# Nanobody mutations at a helix end of a C_GCAxxG_C_C family protein

A glutamine at the end of a helix, just ahead of the C-terminal tail, marked this site on a C_GCAxxG_C_C family protein from Eubacteriales. Beside it lay a patch of leucine and phenylalanine side chains with charged residues nearby.

Target sequence: MLKDVAKKYYLNGYNCAEAMLYAGDEYYQLGLDKSIFKVMAGFGGGVNTEDLCGVVSGSVALLGVLFVEKNAYGSEHIKELTKEFIEAFKKTKGSMNCKELKDQYRDEKEKCSCVVESGAAVLEEIIKGFQKTKETTM

Starting nanobody: QVQLQESGGGLVQPGGSLRLSCAASGSNLRFYARGWYRQAPGKQRELVAAIDLGGETDYADSVKGRFTISRDNAKNTVYLQMNSLKPEDTAVYYCTARKLATRKLYWGQGTQVTVSS

Structure prediction before any mutation:
Amino acid sequence: MLKDVAKKYYLNGYNCAEAMLYAGDEYYQLGLDKSIFKVMAGFGGGVNTEDLCGVVSGSVALLGVLFVEKNAYGSEHIKELTKEFIEAFKKTKGSMNCKELKDQYRDEKEKCSCVVESGAAVLEEIIKGFQKTKETTM
Amino acid sequence: QVQLQESGGGLVQPGGSLRLSCAASGSNLRFYARGWYRQAPGKQRELVAAIDLGGETDYADSVKGRFTISRDNAKNTVYLQMNSLKPEDTAVYYCTARKLATRKLYWGQGTQVTVSS
Repeated sequence: MLKDVAKKYYLNGYNCAEAMLYAGDEYYQLGLDKSIFKVMAGFGGGVNTEDLCGVVSGSVALLGVLFVEKNAYGSEHIKELTKEFIEAFKKTKGSMNCKELKDQYRDEKEKCSCVVESGAAVLEEIIKGFQKTKETTM
Repeated sequence: QVQLQESGGGLVQPGGSLRLSCAASGSNLRFYARGWYRQAPGKQRELVAAIDLGGETDYADSVKGRFTISRDNAKNTVYLQMNSLKPEDTAVYYCTARKLATRKLYWGQGTQVTVSS
């Protein structure tokens, strides 16, 4: 499951934003150029200010990789899918703010791994659900 | 542009096996769900097997346990292993790719499979 791969990276030297993108790359066998992961480094620690959760930024980045072709405006689904992720994540964890999530969920041994797992689980269900559309009216 | 080419069809006796291949070109199909459809004469085209980006598979009830879909992302190829073939499996088999981002469905030209004595 995506959550298990994301937790693996998070507990092995990667911040939560990096962990989400590395996990997506491995789990979906995307073959991403290694330089793309450097983009995520600054998003950990809530953009290093304890603001936007790195699980959120990393998840949105993975959605961009999967659902954007040329650019955001030319990509029909990226807006709705990011909104769906945000709403589901907030419903599950109660916040997108790094400080608030740390205060509620951070463990001395496993850090914020439960936040990473929850975000990855929500994200996988959204991606799976999108692929299960049986419509032939494309 | 995505181009799909099926191979491996032909004439086989009941109980026999065939392996269909579908090579793709023109795009990186790692971002596509892959599948196989078939159409028998006088019948509607039906889904036979599908495999998503996460490797989850789905099969028509009529082929479960006999057919296996697999993908090789390095070769940009999807396979259909067909075992214990029956005359009812006689059809043109079409390979598909569904782009994740747009849900657009691409079709190959088809390959004939005939199961007959």

Numbering runs sequentially along each chain, not by an antibody scheme. All structures and effects described here are model predictions, untested by experiment.

At the start, that glutamine, target Q131, touched binder D52 and L53 in CDR2 and L100 in CDR3. Binder L100 also lay against target L66, F67 and F130, while binder F31 in CDR1 covered target L30, V65 and L66. Each mutant was made from, and compared with, the best design so far, called the incumbent.

## A33→V and A101→D

Together, A33→V and A101→D were predicted to be beneficial, and both were carried forward. In CDR1, valine packed against target Q131, which alanine had only grazed. In CDR3, aspartate kept alanine's contact with target F67 but brought a negative charge near target E69. Better packing may have outweighed that repulsion, though neither mutation was tried alone.

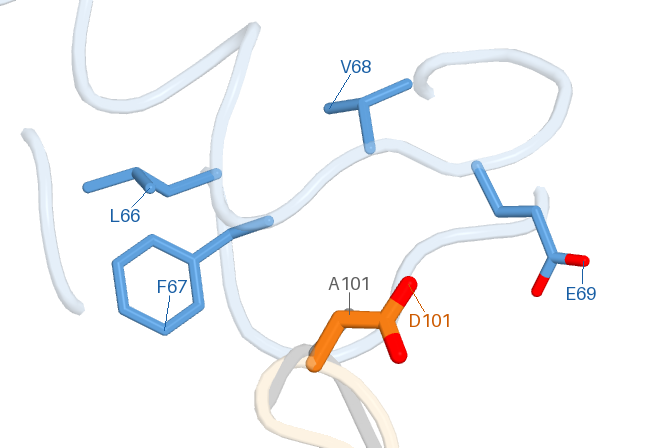
A101→D beside target F67 and E69, with the old side chain gray, the new one orange and target residues blue. Each close-up shows one of several predicted models, with close polar atoms joined by dashes; the description keeps to bonds found in a majority of the models.

## K99→R and D101→A

The predicted effect of K99→R with D101→A was neutral, so the incumbent stayed. Arginine preserved lysine's salt bridge to target E69, and alanine touched target F67 and E69 without an opposing negative charge. The contacts did not explain why that relief brought no gain.

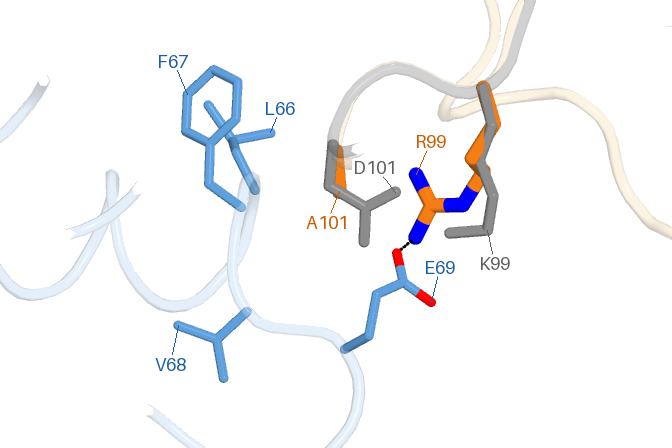
K99→R and D101→A near target F67 and E69.

## V33→A and L53→M

Combining V33→A with L53→M was predicted to be strongly deleterious, and neither was kept. Both original residues had rested against target Q131, with the leucine also reaching target Y28. The mutant could not be placed reliably, leaving it unclear whether the smaller alanine, the more flexible methionine or both were responsible.

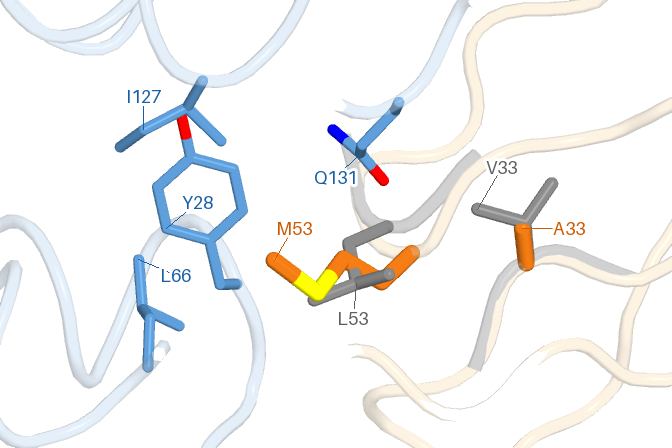
V33→A and L53→M laid onto the incumbent's pose, with target Y28, L66 and Q131.

## F31→L and D52→E

F31→L and D52→E were predicted to be neutral as a pair and were set aside. Leucine only brushed target L30, where phenylalanine had packed, while the longer glutamate kept target Q131 and reached target K132. A small loss and a small gain may have cancelled.

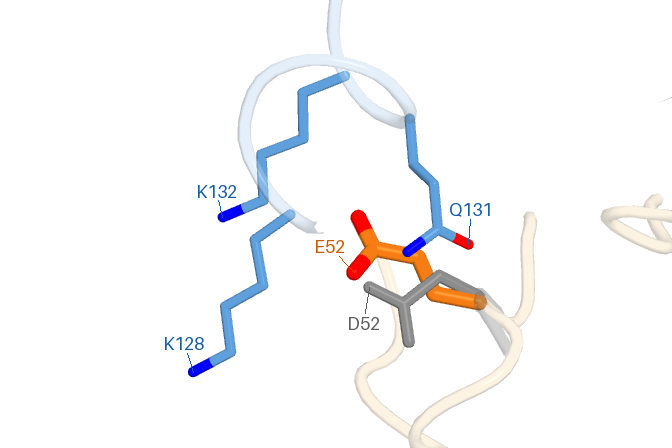
D52→E among target K128, Q131 and K132.

## D52→Y and L100→A

The mutant carrying D52→Y and L100→A was predicted to destabilize the complex severely and was dropped. No dependable binding geometry emerged. Alanine would remove most of the side chain that had met target L66, F67 and Q131, and tyrosine might crowd target Q131; either could explain the result.

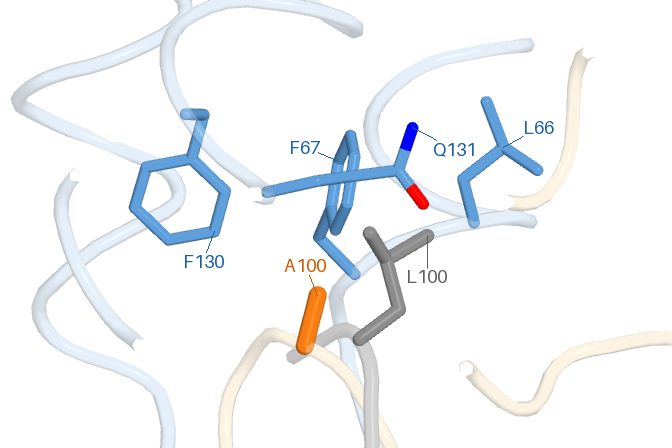
L100→A facing target L66, F67, F130 and Q131.

## R103→V

On its own, R103→V was predicted to be highly deleterious, leaving the incumbent in place. This CDR3 arginine had lain against target F130 and hydrogen-bonded to its backbone and to target T133. The mutant's placement was uncertain, but a short, branched valine side chain cannot form hydrogen bonds, which plausibly explained the loss.

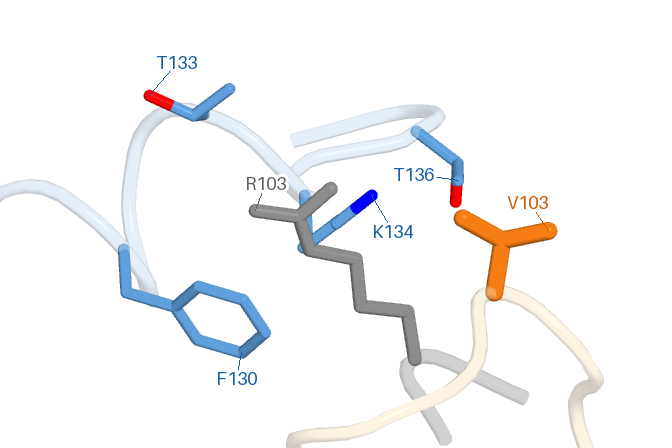
R103→V near target F130, T133 and K134.

## D101→A and R103→Q

D101→A with R103→Q was predicted to stabilize the complex, and this mutant became the incumbent. Alanine removed the negative charge near target E69. Glutamine lost the bond to target T133 but kept the packing and backbone hydrogen bond at target F130, suggesting that a long donor sufficed without a positive charge.

The nanobody also shifted. Its framework residues Y37 and L47 met target T133, and binder Y37 bonded to the backbone of target K134. Binder E56 lost its salt bridge to target K132, and binder N73 its bond to target Q29. The gain could not be assigned to either mutation alone.

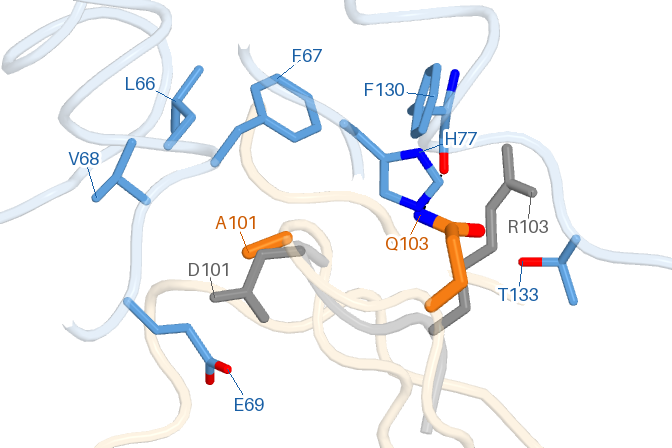
D101→A and R103→Q with target F67, E69, F130 and T133.

## R30→S and L100→P

A large destabilization was predicted for R30→S with L100→P, so both were discarded. The arginine had hydrogen-bonded to the backbone of target Q29, and the leucine had filled the hydrophobic patch. With no trustworthy model of the new complex, serine's short reach and proline's constraint on CDR3 both remained possible causes.

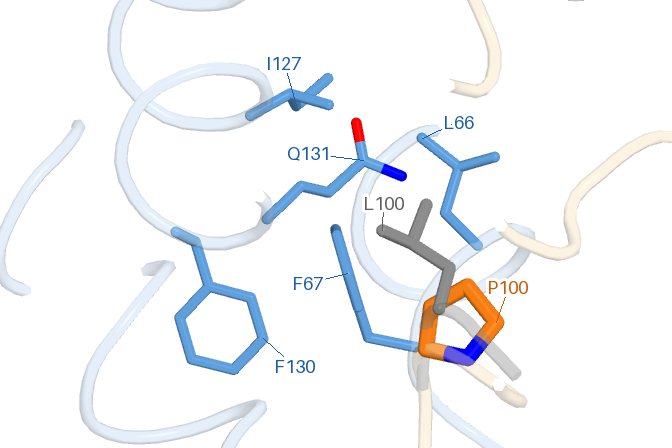
L100→P beside target L66, F67, F130 and Q131.

## R98→Y and A101→G

R98→Y and A101→G together were predicted to be strongly deleterious and went no further. The arginine had hydrogen-bonded to the backbone of target F130, Q131 and K132, and to target T133. Exposed carbonyls at a helix end suit arginine's positive, donor-rich tip, which tyrosine cannot imitate. Glycine might also have loosened the loop beside target F67, but the mutant gave no reliable contacts to inspect.

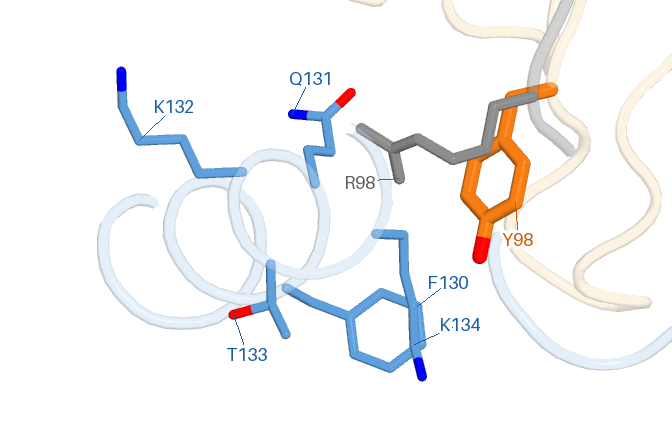
R98→Y alongside target residues F130 to K134.

## R30→M and Q103→P

Pairing R30→M with Q103→P was predicted to destabilize the complex greatly, and the incumbent stood. The original side chains had bonded to the target backbone at Q29 and F130, respectively. Neither replacement could donate such a bond, a plausible cause, although the mutant's orientation remained unresolved.

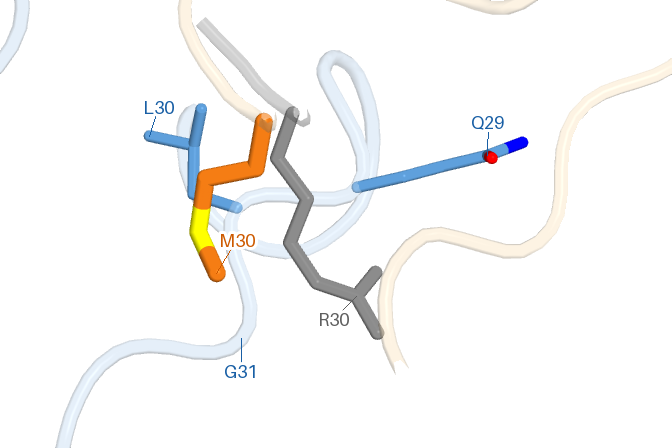
R30→M next to target Q29, L30 and G31.

## L53→F and L100→M

The prediction for L53→F with L100→M was severely deleterious, and neither was retained. The leucines had flanked target Q131, one against target Y28 and the other on the hydrophobic patch. Both replacements were hydrophobic, yet no convincing complex was modelled, suggesting that shape mattered at one or both positions.

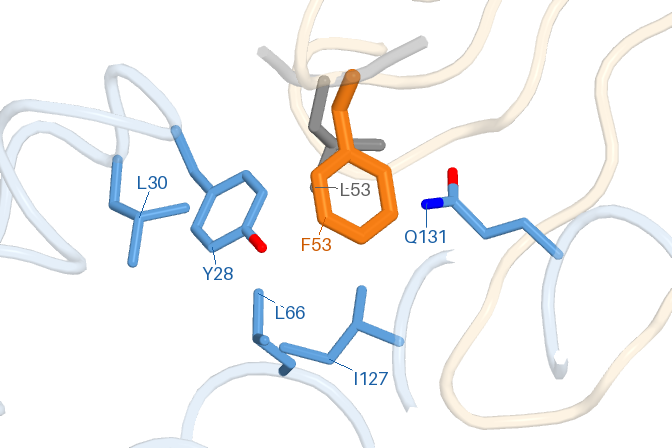
L53→F among target Y28, L30, L66 and Q131.

## R98→F and L100→S

R98→F plus L100→S was predicted to be highly destabilizing and was rejected. Phenylalanine offered no donors to the target's helix end, and serine little nonpolar surface to target L66, F67 and F130. Either loss could have mattered; the new contacts could not be established.

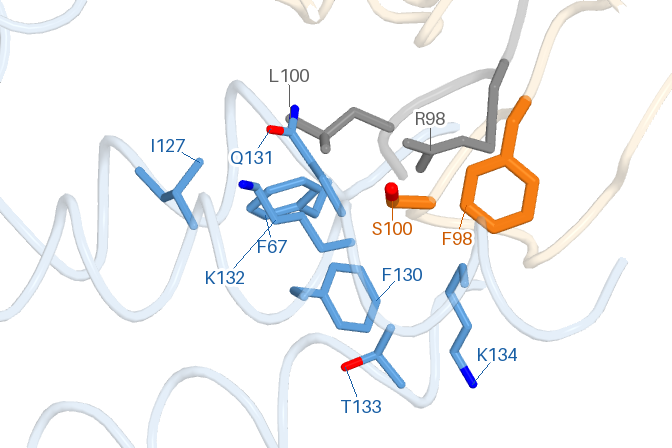
R98→F and L100→S with target F67, F130, Q131 and T133.

## L53→I

The single mutation L53→I was predicted to be deleterious, so leucine stayed. Isoleucine kept the contact with target Y28 and the backbone hydrogen bond to target Q131, but its packing moved from target Q131 to L66. The nanobody shifted, and binder Y37 lost target T133 and K134 while gaining M138. Branching closer to the backbone apparently changed the fit enough to disturb distant contacts.

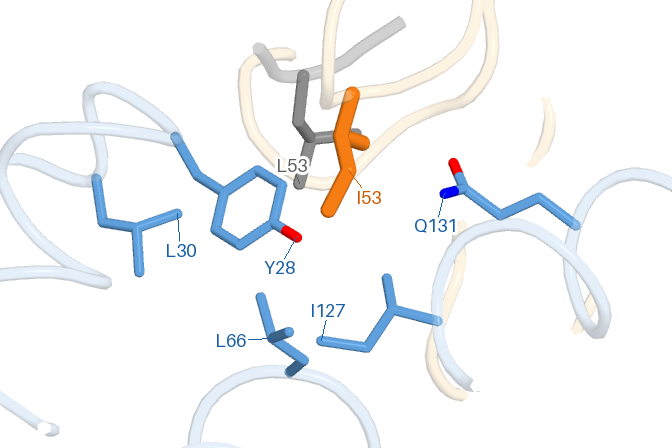
L53→I with target Y28, L66 and Q131.

## G54→A

G54→A was predicted to be beneficial and gave a new incumbent. Glycine had only skimmed the target, whereas alanine packed against target Y27 and Y28. Nearby, binder E56 gained a hydrogen bond to target Y27. The added methyl group probably filled a small gap between CDR2 and the tyrosines.

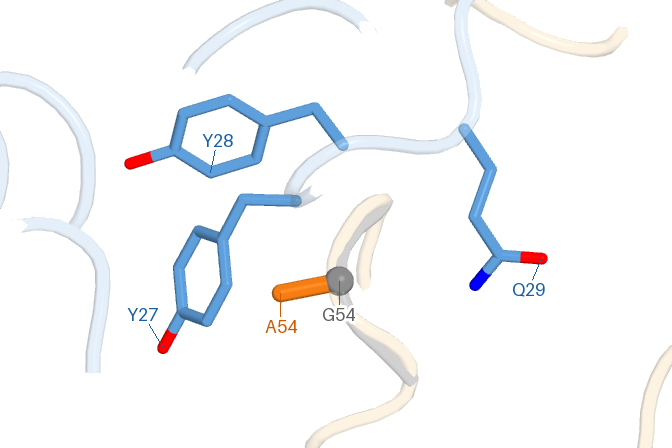
G54→A beside target Y27, Y28 and Q29.

## K99→R

Tried alone, K99→R was predicted to be neutral, and lysine was retained. Both residues formed a salt bridge with target E69, suggesting that either positive side chain served at this position.

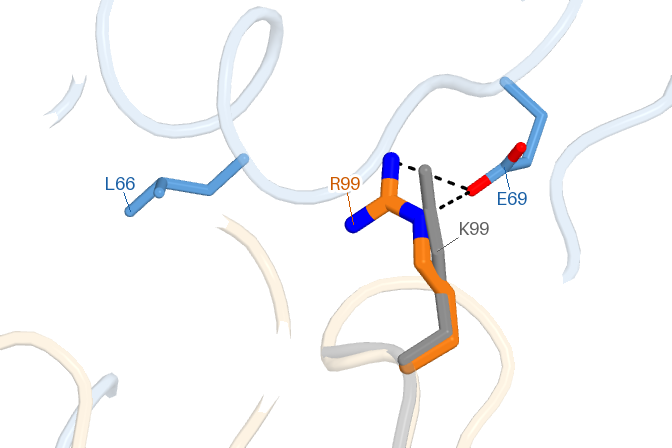
K99→R near target L66 and E69.

## R98→V and L100→N

R98→V with L100→N was predicted to destabilize the complex sharply and was not adopted. No credible arrangement was found. Valine would forfeit arginine's hydrogen bonds around target F130 to T133, and asparagine would put a polar amide against target L66 and F67, but their effects could not be separated.

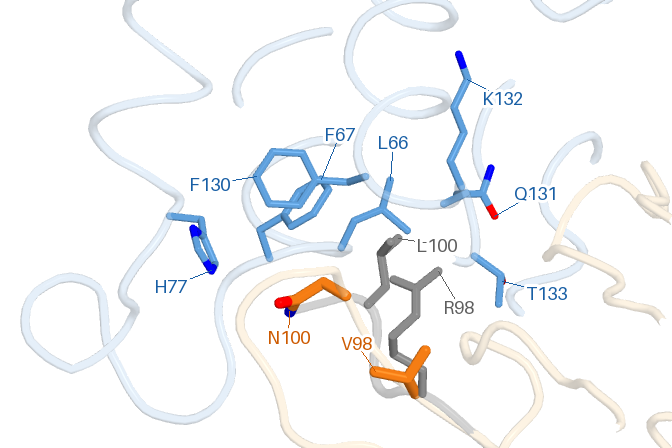
R98→V and L100→N laid onto the incumbent's pose, with target L66, F67 and F130 to T133.

## A33→V, G54→A and R103→Q together

The best design carried A33→V, G54→A and R103→Q, with binder position 101 back at alanine. It was predicted to be far better than the start, although its modelled interface was only moderately certain.

Final nanobody: QVQLQESGGGLVQPGGSLRLSCAASGSNLRFYVRGWYRQAPGKQRELVAAIDLAGETDYADSVKGRFTISRDNAKNTVYLQMNSLKPEDTAVYYCTARKLATQKLYWGQGTQVTVSS

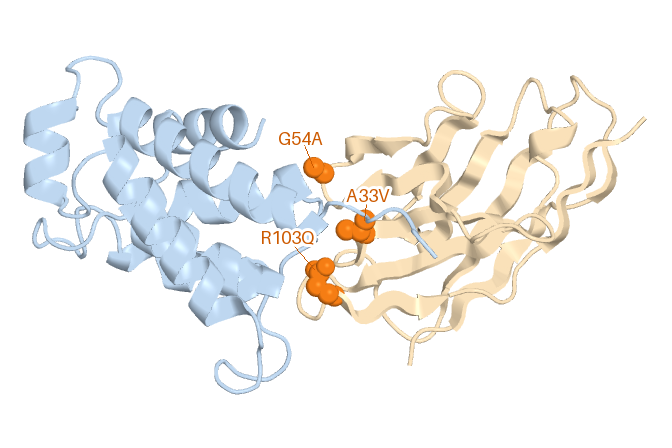
The whole final complex, with the target pale blue, the binder pale orange and side chains that differ from the start as orange spheres.

The predictions favored a binder that surrounded target Q131 with closely fitting side chains: V33, D52, L53 and L100, the last also covering target L66, F67 and F130. They favored long hydrogen-bond donors at the helix end, supplied by binder R98 and Q103, and a small alanine at binder 54 against target Y27 and Y28. Lysine or arginine suited binder 99, opposite target E69.

The clearest choices to avoid were the β-branched isoleucine at binder 53 and valine at 103, each predicted to be deleterious alone. Every mutant that replaced binder R30, R98 or L100 also fared far worse. Those mutations always came with another, so their individual costs remained unknown, but the predictions favored keeping both arginines and the leucine.